The target is a DNA-packaging protein from Companilactobacillus, possibly a single domain of it. Its site is a largely helical surface, met by the second and third helices of a 73-residue minibinder.

Target sequence: MADEKKDDVDTLIDNLRIDNADSSEISTYRDVAIDYMVSAIGGTKDDEFYQGNSRFNLAVQMLIDYYYKNKSATTSSKEKETYYGVQTFILQLKPEYQFWKEAQDDGDSSNG

Starting binder: MSERERVLEELREKTEEGKEMVERGEISTSDPYHGLYRALNDFIVTNPDLAAGILKEIADIAQEFIEELAAMQ

A model of the two together, with the target as the first chain:
């Protein structure tokens, strides 16, 4: 009863928990993905620009999925498609970060 | 209907279809995540100008789908 149905549900929960709770390996992929995106966009990961940004969050998740799946035996082909799609996020977010940063510097009074 | 509205409607339909297949046990929950990311990547790469114009809407729909899958277990 629980074995087959629980296997599918356990696989989801294990994937989600392993992705989140496997602190050594997943944390490394997450750190690499965040560093890649922030290096391309600008500033530091602690900037308020990145907090709650759904586009940034999705791109990071796509990269983590790419790193995790490609290290497994699921594919030996090149899955560069995730990297190409991530470039669209970067191209959009980079100028938005620059505007945000300039608003920080120029609008020190901010509520102008 | 505009091209943007059609694309977003198709994305919503695909995510709903994936949820229903999971609920029926026809696919595992990990397949819809990978399928979502692959489909989004294909769309963005193939239609970069259109995707850029609705990228926030795409990200919001994807986030909603991910949260709904997590709530389903």
């Amino acid at each position: 009863m629980a074995d087959e149905k629980k296997d599918d549900v356990d696989t989801l929960i294990d994937n989600l928990r392993i992705d989140n709770a496997d602190s050594s390996e997943i944390s490394t992929y997450r750190d690499v993905a965040i560093d890649y995106m922030v290096s391309a966009i600008g500033g530091t990961k602690d900037d308020e620009f990145y907090q709650g940004n759904s586009r940034f969050n999705l791109a990071v998740q796509m990269l983590i999925d790419y790193y995790y799946k490609n290290k497994s035996a699921t594919t030996s082909s090149k899955e560069k498609e995730t990297y190409y799609g991530v470039q669209t996020f970067i191209l959009q977010l980079k100028p938005e970060y620059q505007f945000w940063k300039e608003a920080q510097d120029d609008g020190d009074s901010s509520n102008g | 209907m505009s091209e943007r509205e059609r694309v977003l409607e198709e994305l919503r339909e695909k995510t709903e279809e994936g949820k229903e297949m999971v609920e029926r046990g026809e696919i595992s929950t990990s397949d819809p995540y990978h399928g979502l990311y692959r489909a989004l990547n294909d769309f963005i790469v193939t239609n970069p100008d259109l995707a850029a114009g609705i990228l926030k809407e795409i990200a919001d729909i994807a986030q909603e789908f991910i949260e709904e899958l997590a709530a389903m277990q």

All structures and effects are computed predictions, not measurements. Edits always refer to the binder, and each variant is compared with the parent sequence, the best design up to that point.

The first variant carries p.Asn41Asp and p.Lys56Leu. Binder Asn41 hydrogen-bonds to the backbone of target Gly85, while Lys56 grazes target Arg55. The predicted verdict is a greatly impaired binder. No reliable placement emerges, possibly because aspartate lacks the amide's hydrogen-bond donor.

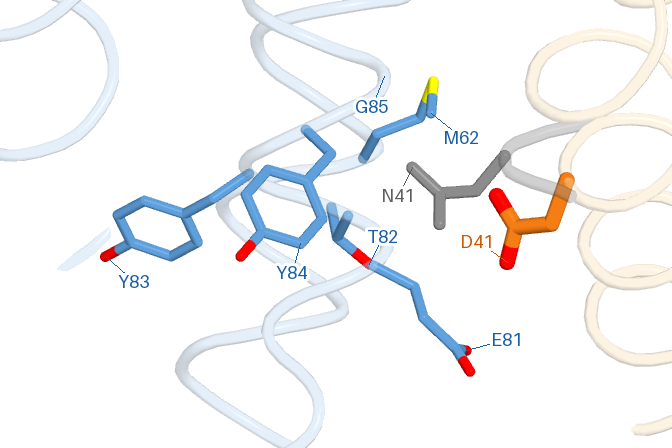
Edit p.Asn41Asp on the parent pose near target Tyr84 and Gly85, with the old side chain gray, the new orange and target residues blue. These views use one predicted model apiece and draw its polar contacts as dashes; the description keeps to bonds found in a majority of the models.

Edits p.Tyr37Arg and p.Ile44Phe replace a tyrosine lying against target Leu58, Gln61, Met62 and Asp65 and an isoleucine against target Gly85, Thr88 and Phe89. The binder is expected to bind less tightly. In a shifted pose, Arg37 forms a salt bridge with target Asp65 but leaves Leu58 and Met62, and Phe44 trades target Thr88 for Met62. New polar contacts apparently fail to offset the disturbed packing.

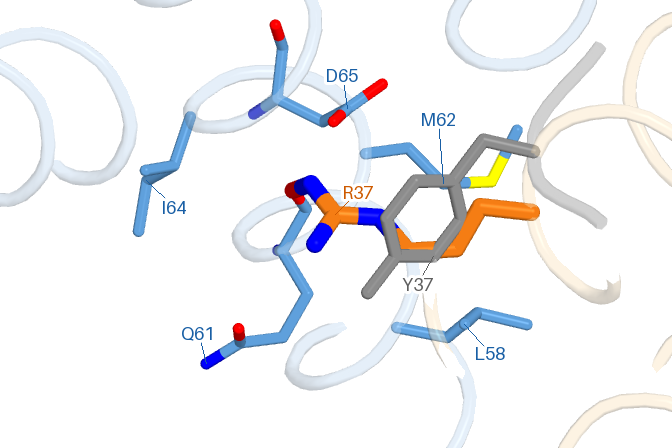
Edit p.Tyr37Arg beside target Leu58, Gln61, Met62 and Asp65.

Edits p.Leu40Pro and p.Asn41Thr alter the partners of target Leu58 and Gly85, respectively. They likely disfavor complex formation. Pro40 makes no lasting contact, Thr41 meets target Met62, and binder His34 loses its hydrogen bond to target Asp65. Proline may distort the second helix.

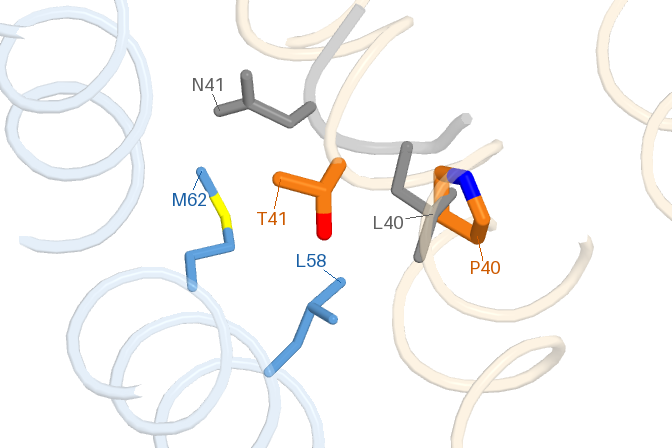
Edits p.Leu40Pro and p.Asn41Thr near target Leu58 and Met62, with the parent overlaid on the new pose.

Edits p.Asn41Leu, p.Ile44Val and p.Lys56Glu change two neighbors of target Gly85 and the lysine beside target Arg55. The prediction reads as a large loss for binding. The arrangement is uncertain, but removing a hydrogen-bonding group and shortening a packed side chain could both contribute.

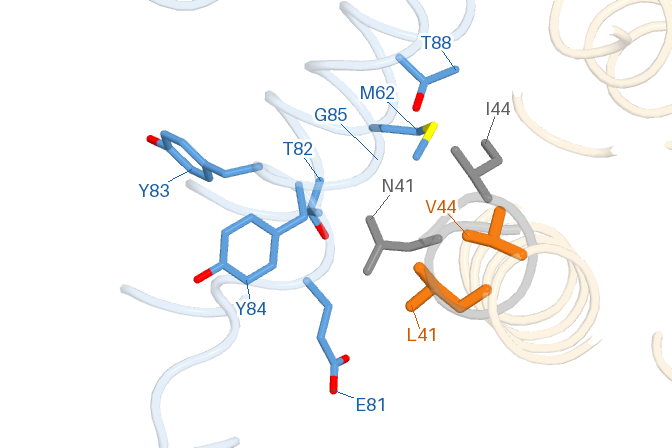
Edits p.Asn41Leu and p.Ile44Val on the parent pose near target Gly85 and Thr88.

The next variant combines p.Leu55Glu, p.Leu69Ile and p.Gln73Glu. Of the original residues, only Leu55 engages steadily, against target Arg55, Thr88, Phe89 and Gln92. Relative to the parent sequence, predicted affinity falls sharply. The binder cannot be placed with confidence, plausibly because burying a carboxylate near target Phe89 is costly.

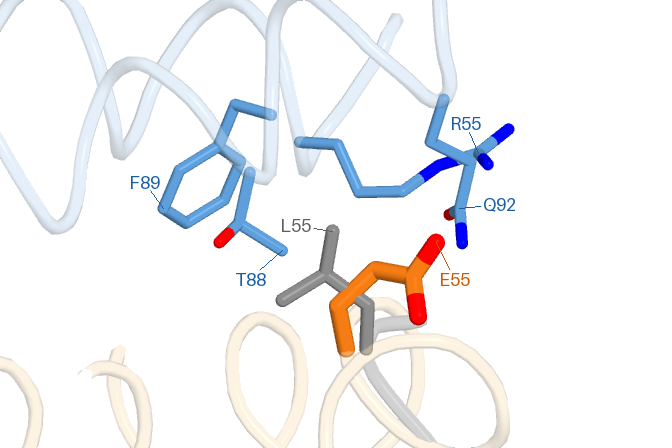
Edit p.Leu55Glu on the parent pose near target Arg55 and Phe89.

Edits p.Asn41Tyr and p.Lys56Tyr put rings at the positions facing target Gly85 and Arg55. The computed verdict is a severely impaired binder. Its contacts are unresolved, though tyrosine may be unable to reproduce the short reach of Asn41 to the target backbone.

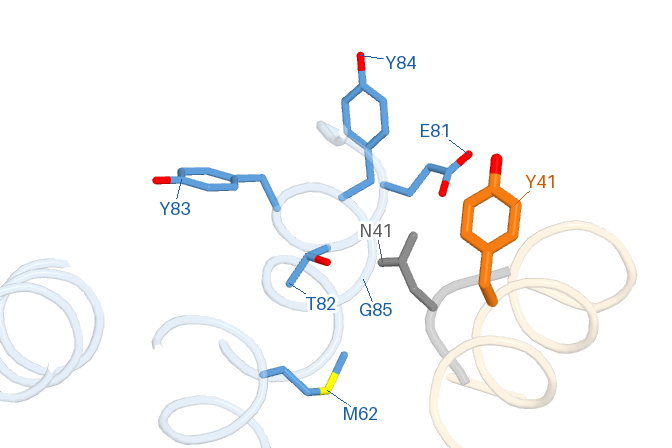
Edit p.Asn41Tyr on the parent pose near target Tyr84 and Gly85.

Edits p.Leu55Phe, p.Asp60Gly and p.Leu69Val affect the leucine against target Phe89, an aspartate hydrogen-bonded to target Ser54, and a leucine without steady contact. Much weaker binding is expected. No dependable pose results; phenylalanine may crowd its neighbors, and glycine may loosen the third helix.

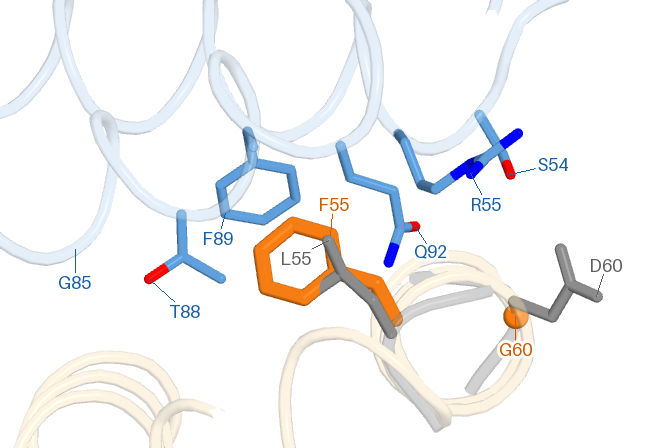
Edits p.Leu55Phe and p.Asp60Gly on the parent pose near target Ser54 and Phe89.

Edits p.Tyr37Phe, p.Leu40Ile and p.Asp60Leu replace two residues resting on target Leu58 and the hydrogen-bond partner of target Ser54. They likely favor complex formation, and all three enter the parent sequence. As the pose shifts, Phe37 keeps the tyrosine's partners, Ile40 reaches target Met62 as well as Leu58, and Leu60 lies against target Ser54. A more nonpolar face may be cheaper to bury, although no edit can be credited alone.

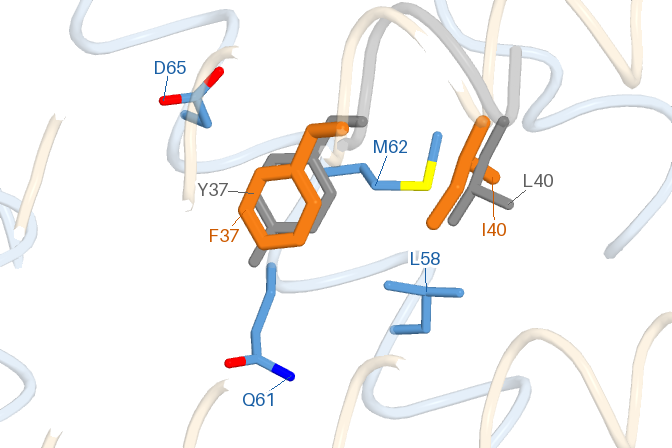
Edits p.Tyr37Phe and p.Leu40Ile beside target Leu58 and Met62.

Edits p.Leu55Gly, p.Leu60Asp and p.Gln63Val change the leucines at target Phe89 and Ser54 and a glutamine skimming target Ser54 and Asn57. This appears to be a major loss for modelled binding. The complex is poorly defined, probably in part because glycine leaves the space of Leu55 unfilled.

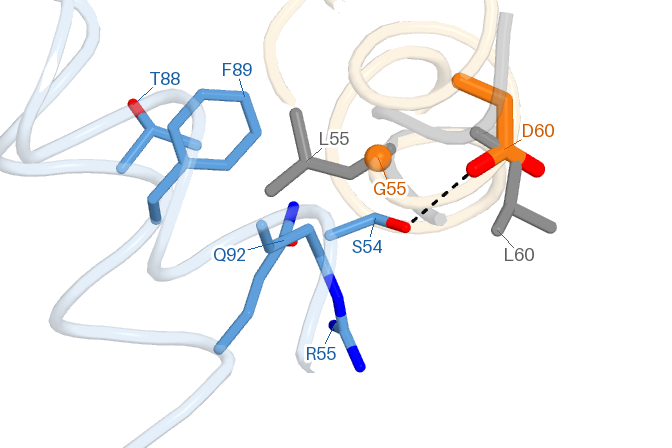
Edits p.Leu55Gly and p.Leu60Asp with target Ser54, Arg55 and Phe89.

Edits p.His34Asn, p.Asn41Glu and p.Val45Leu follow. In the parent sequence, His34 hydrogen-bonds to target Asp65, Asn41 to the backbone of target Tyr84 and Gly85, and Val45 brushes target Gly85. The variant shows a steep drop in predicted affinity. Its position is uncertain; altered side-chain lengths may misalign both polar attachments.

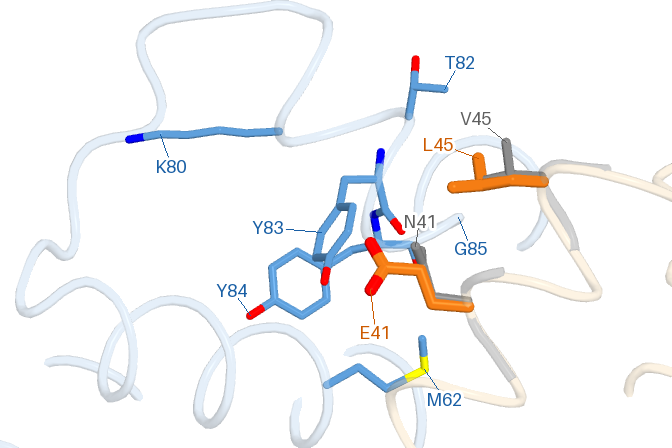
Edits p.Asn41Glu and p.Val45Leu on the parent pose near target Tyr84 and Gly85.

Edits p.Ile44Ser, p.Lys56Glu and p.Gln73Ser replace the isoleucine against target Gly85, Thr88 and Phe89, the lysine near target Arg55, and a glutamine now hydrogen-bonded to target Asn15. The predicted verdict is an impaired binder. Ser44 gains a backbone hydrogen bond to target Thr88 but loses Phe89, Glu56 forms a salt bridge with target Arg55, and Ser73 only grazes target Asn15. Lost nonpolar packing may outweigh the new charge pair.

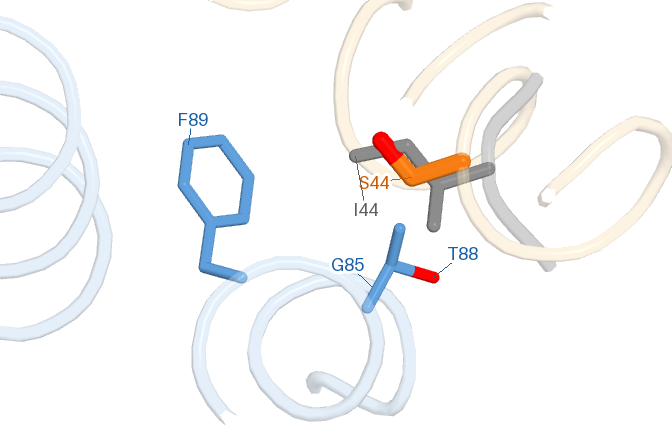
Edit p.Ile44Ser beside target Gly85, Thr88 and Phe89.

Edits p.Arg38Met, p.Asn41Leu and p.Ile66Val alter an arginine without steady contact, the asparagine bonded to the target backbone, and an isoleucine just reaching target Gln61. The binder is expected to bind far less tightly. No trustworthy pose is found, and leucine's inability to form side-chain hydrogen bonds is a plausible cause.

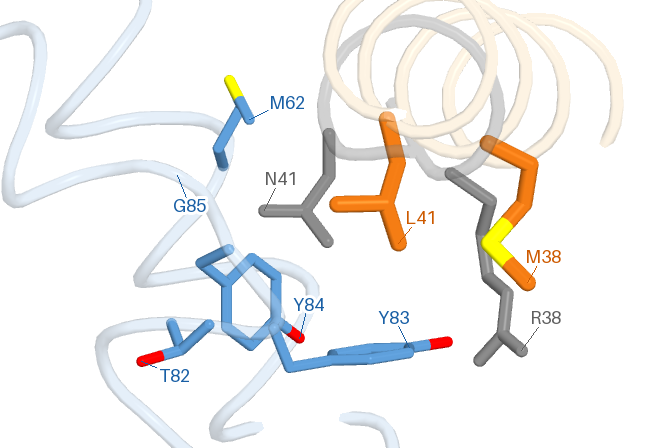
Edits p.Arg38Met and p.Asn41Leu on the parent pose near target Met62 and Gly85.

Edits p.Ala70Gly and p.Gln73Ile change an alanine with no stable partner and the terminal glutamine bonded to target Asn15. They likely leave complex formation about unaffected. The pose shifts, Ile73 rests against target Asn15 and Ile18, and binder Leu60 leaves target Ser54. Gains and losses may cancel, and the parent sequence stays.

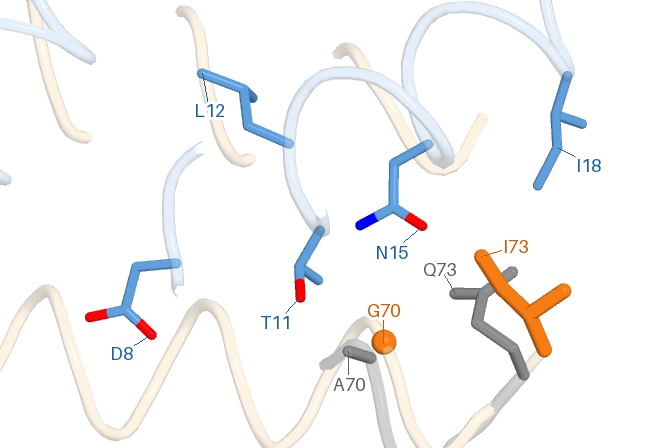
Edits p.Ala70Gly and p.Gln73Ile near target Thr11, Asn15 and Ile18.

Edits p.Ile44Asn, p.Ala52Val and p.Ala59Val come together. Binder Ile44 meets target Phe89, the Ala52 backbone hydrogen-bonds to target Gln92, and Ala59 sits against target Ser54, Arg55 and Leu58. The prediction amounts to a heavy loss for binding. New contacts cannot be assigned, but asparagine may be too polar at position 44 and valine too bulky at 59.

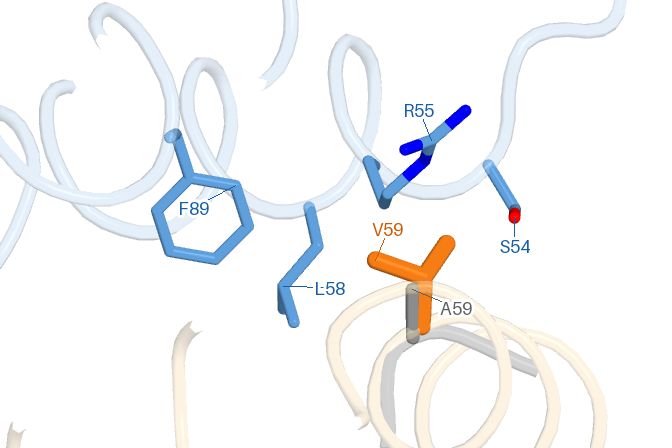
Edit p.Ala59Val on the parent pose near target Ser54, Arg55 and Leu58.

Edits p.Asn41Met and p.Ile66Met replace the partner of target Tyr84 and Gly85 and a marginal neighbor of target Gln61. Compared with the parent sequence, predicted affinity is lower. Met41 settles against target Met62 and Thr82, and Met66 against target Gln61. This packing seemingly cannot substitute for the backbone hydrogen bonds.

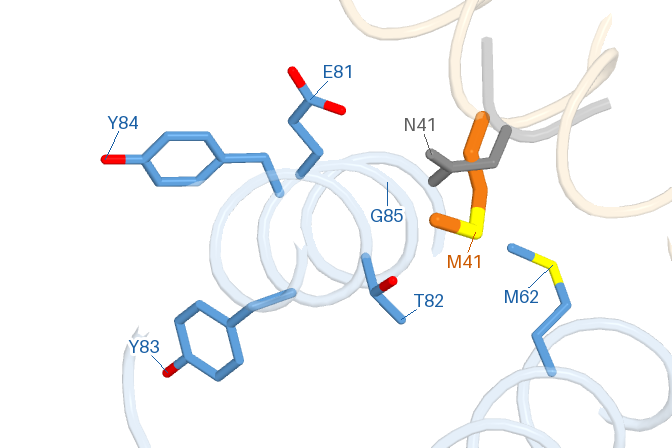
Edit p.Asn41Met beside target Met62, Thr82 and Gly85.

Edits p.Val45Asp, p.Leu60Asp and p.Gln63Glu place acids at one position bordering target Gly85 and two bordering target Ser54. The computed verdict is a strongly impaired binder. Its placement is unreliable; the carboxylates may be costly to desolvate, and Asp60 and Glu63 may repel each other within the binder.

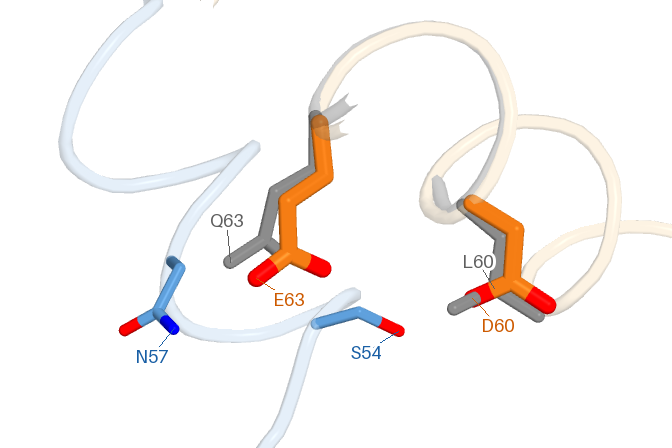
Edits p.Leu60Asp and p.Gln63Glu on the parent pose near target Ser54 and Asn57.

Edits p.Phe37Leu and p.Ala39Gly replace the ring against target Leu58, Gln61, Met62 and Asp65 and an alanine without steady contact. The binder is expected to bind more tightly, and both edits are kept. Leu37 retains only target Met62 and Asp65, Gly39 remains unengaged, and binder Arg38 and Lys56 approach like charges on the target. These contacts do not explain the gain, though a smaller residue 37 may let the helices settle differently.

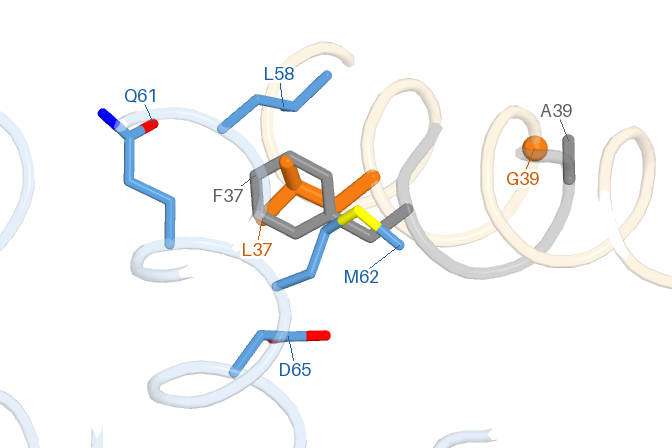
Edits p.Phe37Leu and p.Ala39Gly with target Met62 and Asp65.

The best design overall carries p.Tyr37Leu, p.Ala39Gly, p.Leu40Ile and p.Asp60Leu. It is predicted to bind far better than the starting binder, with a confidently modelled interface.

Final binder: MSERERVLEELREKTEEGKEMVERGEISTSDPYHGLLRGINDFIVTNPDLAAGILKEIALIAQEFIEELAAMQ

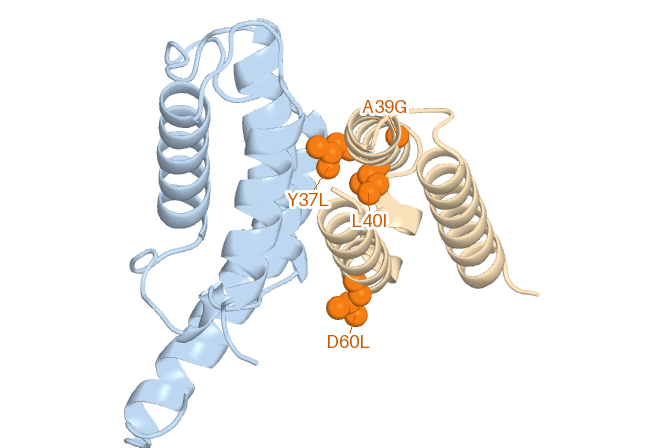
The final complex, with the target pale blue, the binder pale orange and side chains differing from the start as orange spheres.

The predictions favor aliphatic side chains over target Leu58, Met62 and Phe89: leucine at binder positions 37 and 55, isoleucine at 40 and 44, and a small alanine at 59, with Leu60 alongside at target Ser54. They also favor keeping binder Asn41, whose short amide bonds to the backbone of target Gly85, and binder His34, which bonds to target Asp65. The binder's C-terminal end appears more tolerant.

Every variant replacing binder Asn41, Ile44 or Leu55 fares worse, although always alongside other edits. The predictions also argue against proline in the second helix, clustered acids near target Ser54, and giving up nonpolar packing for salt bridges.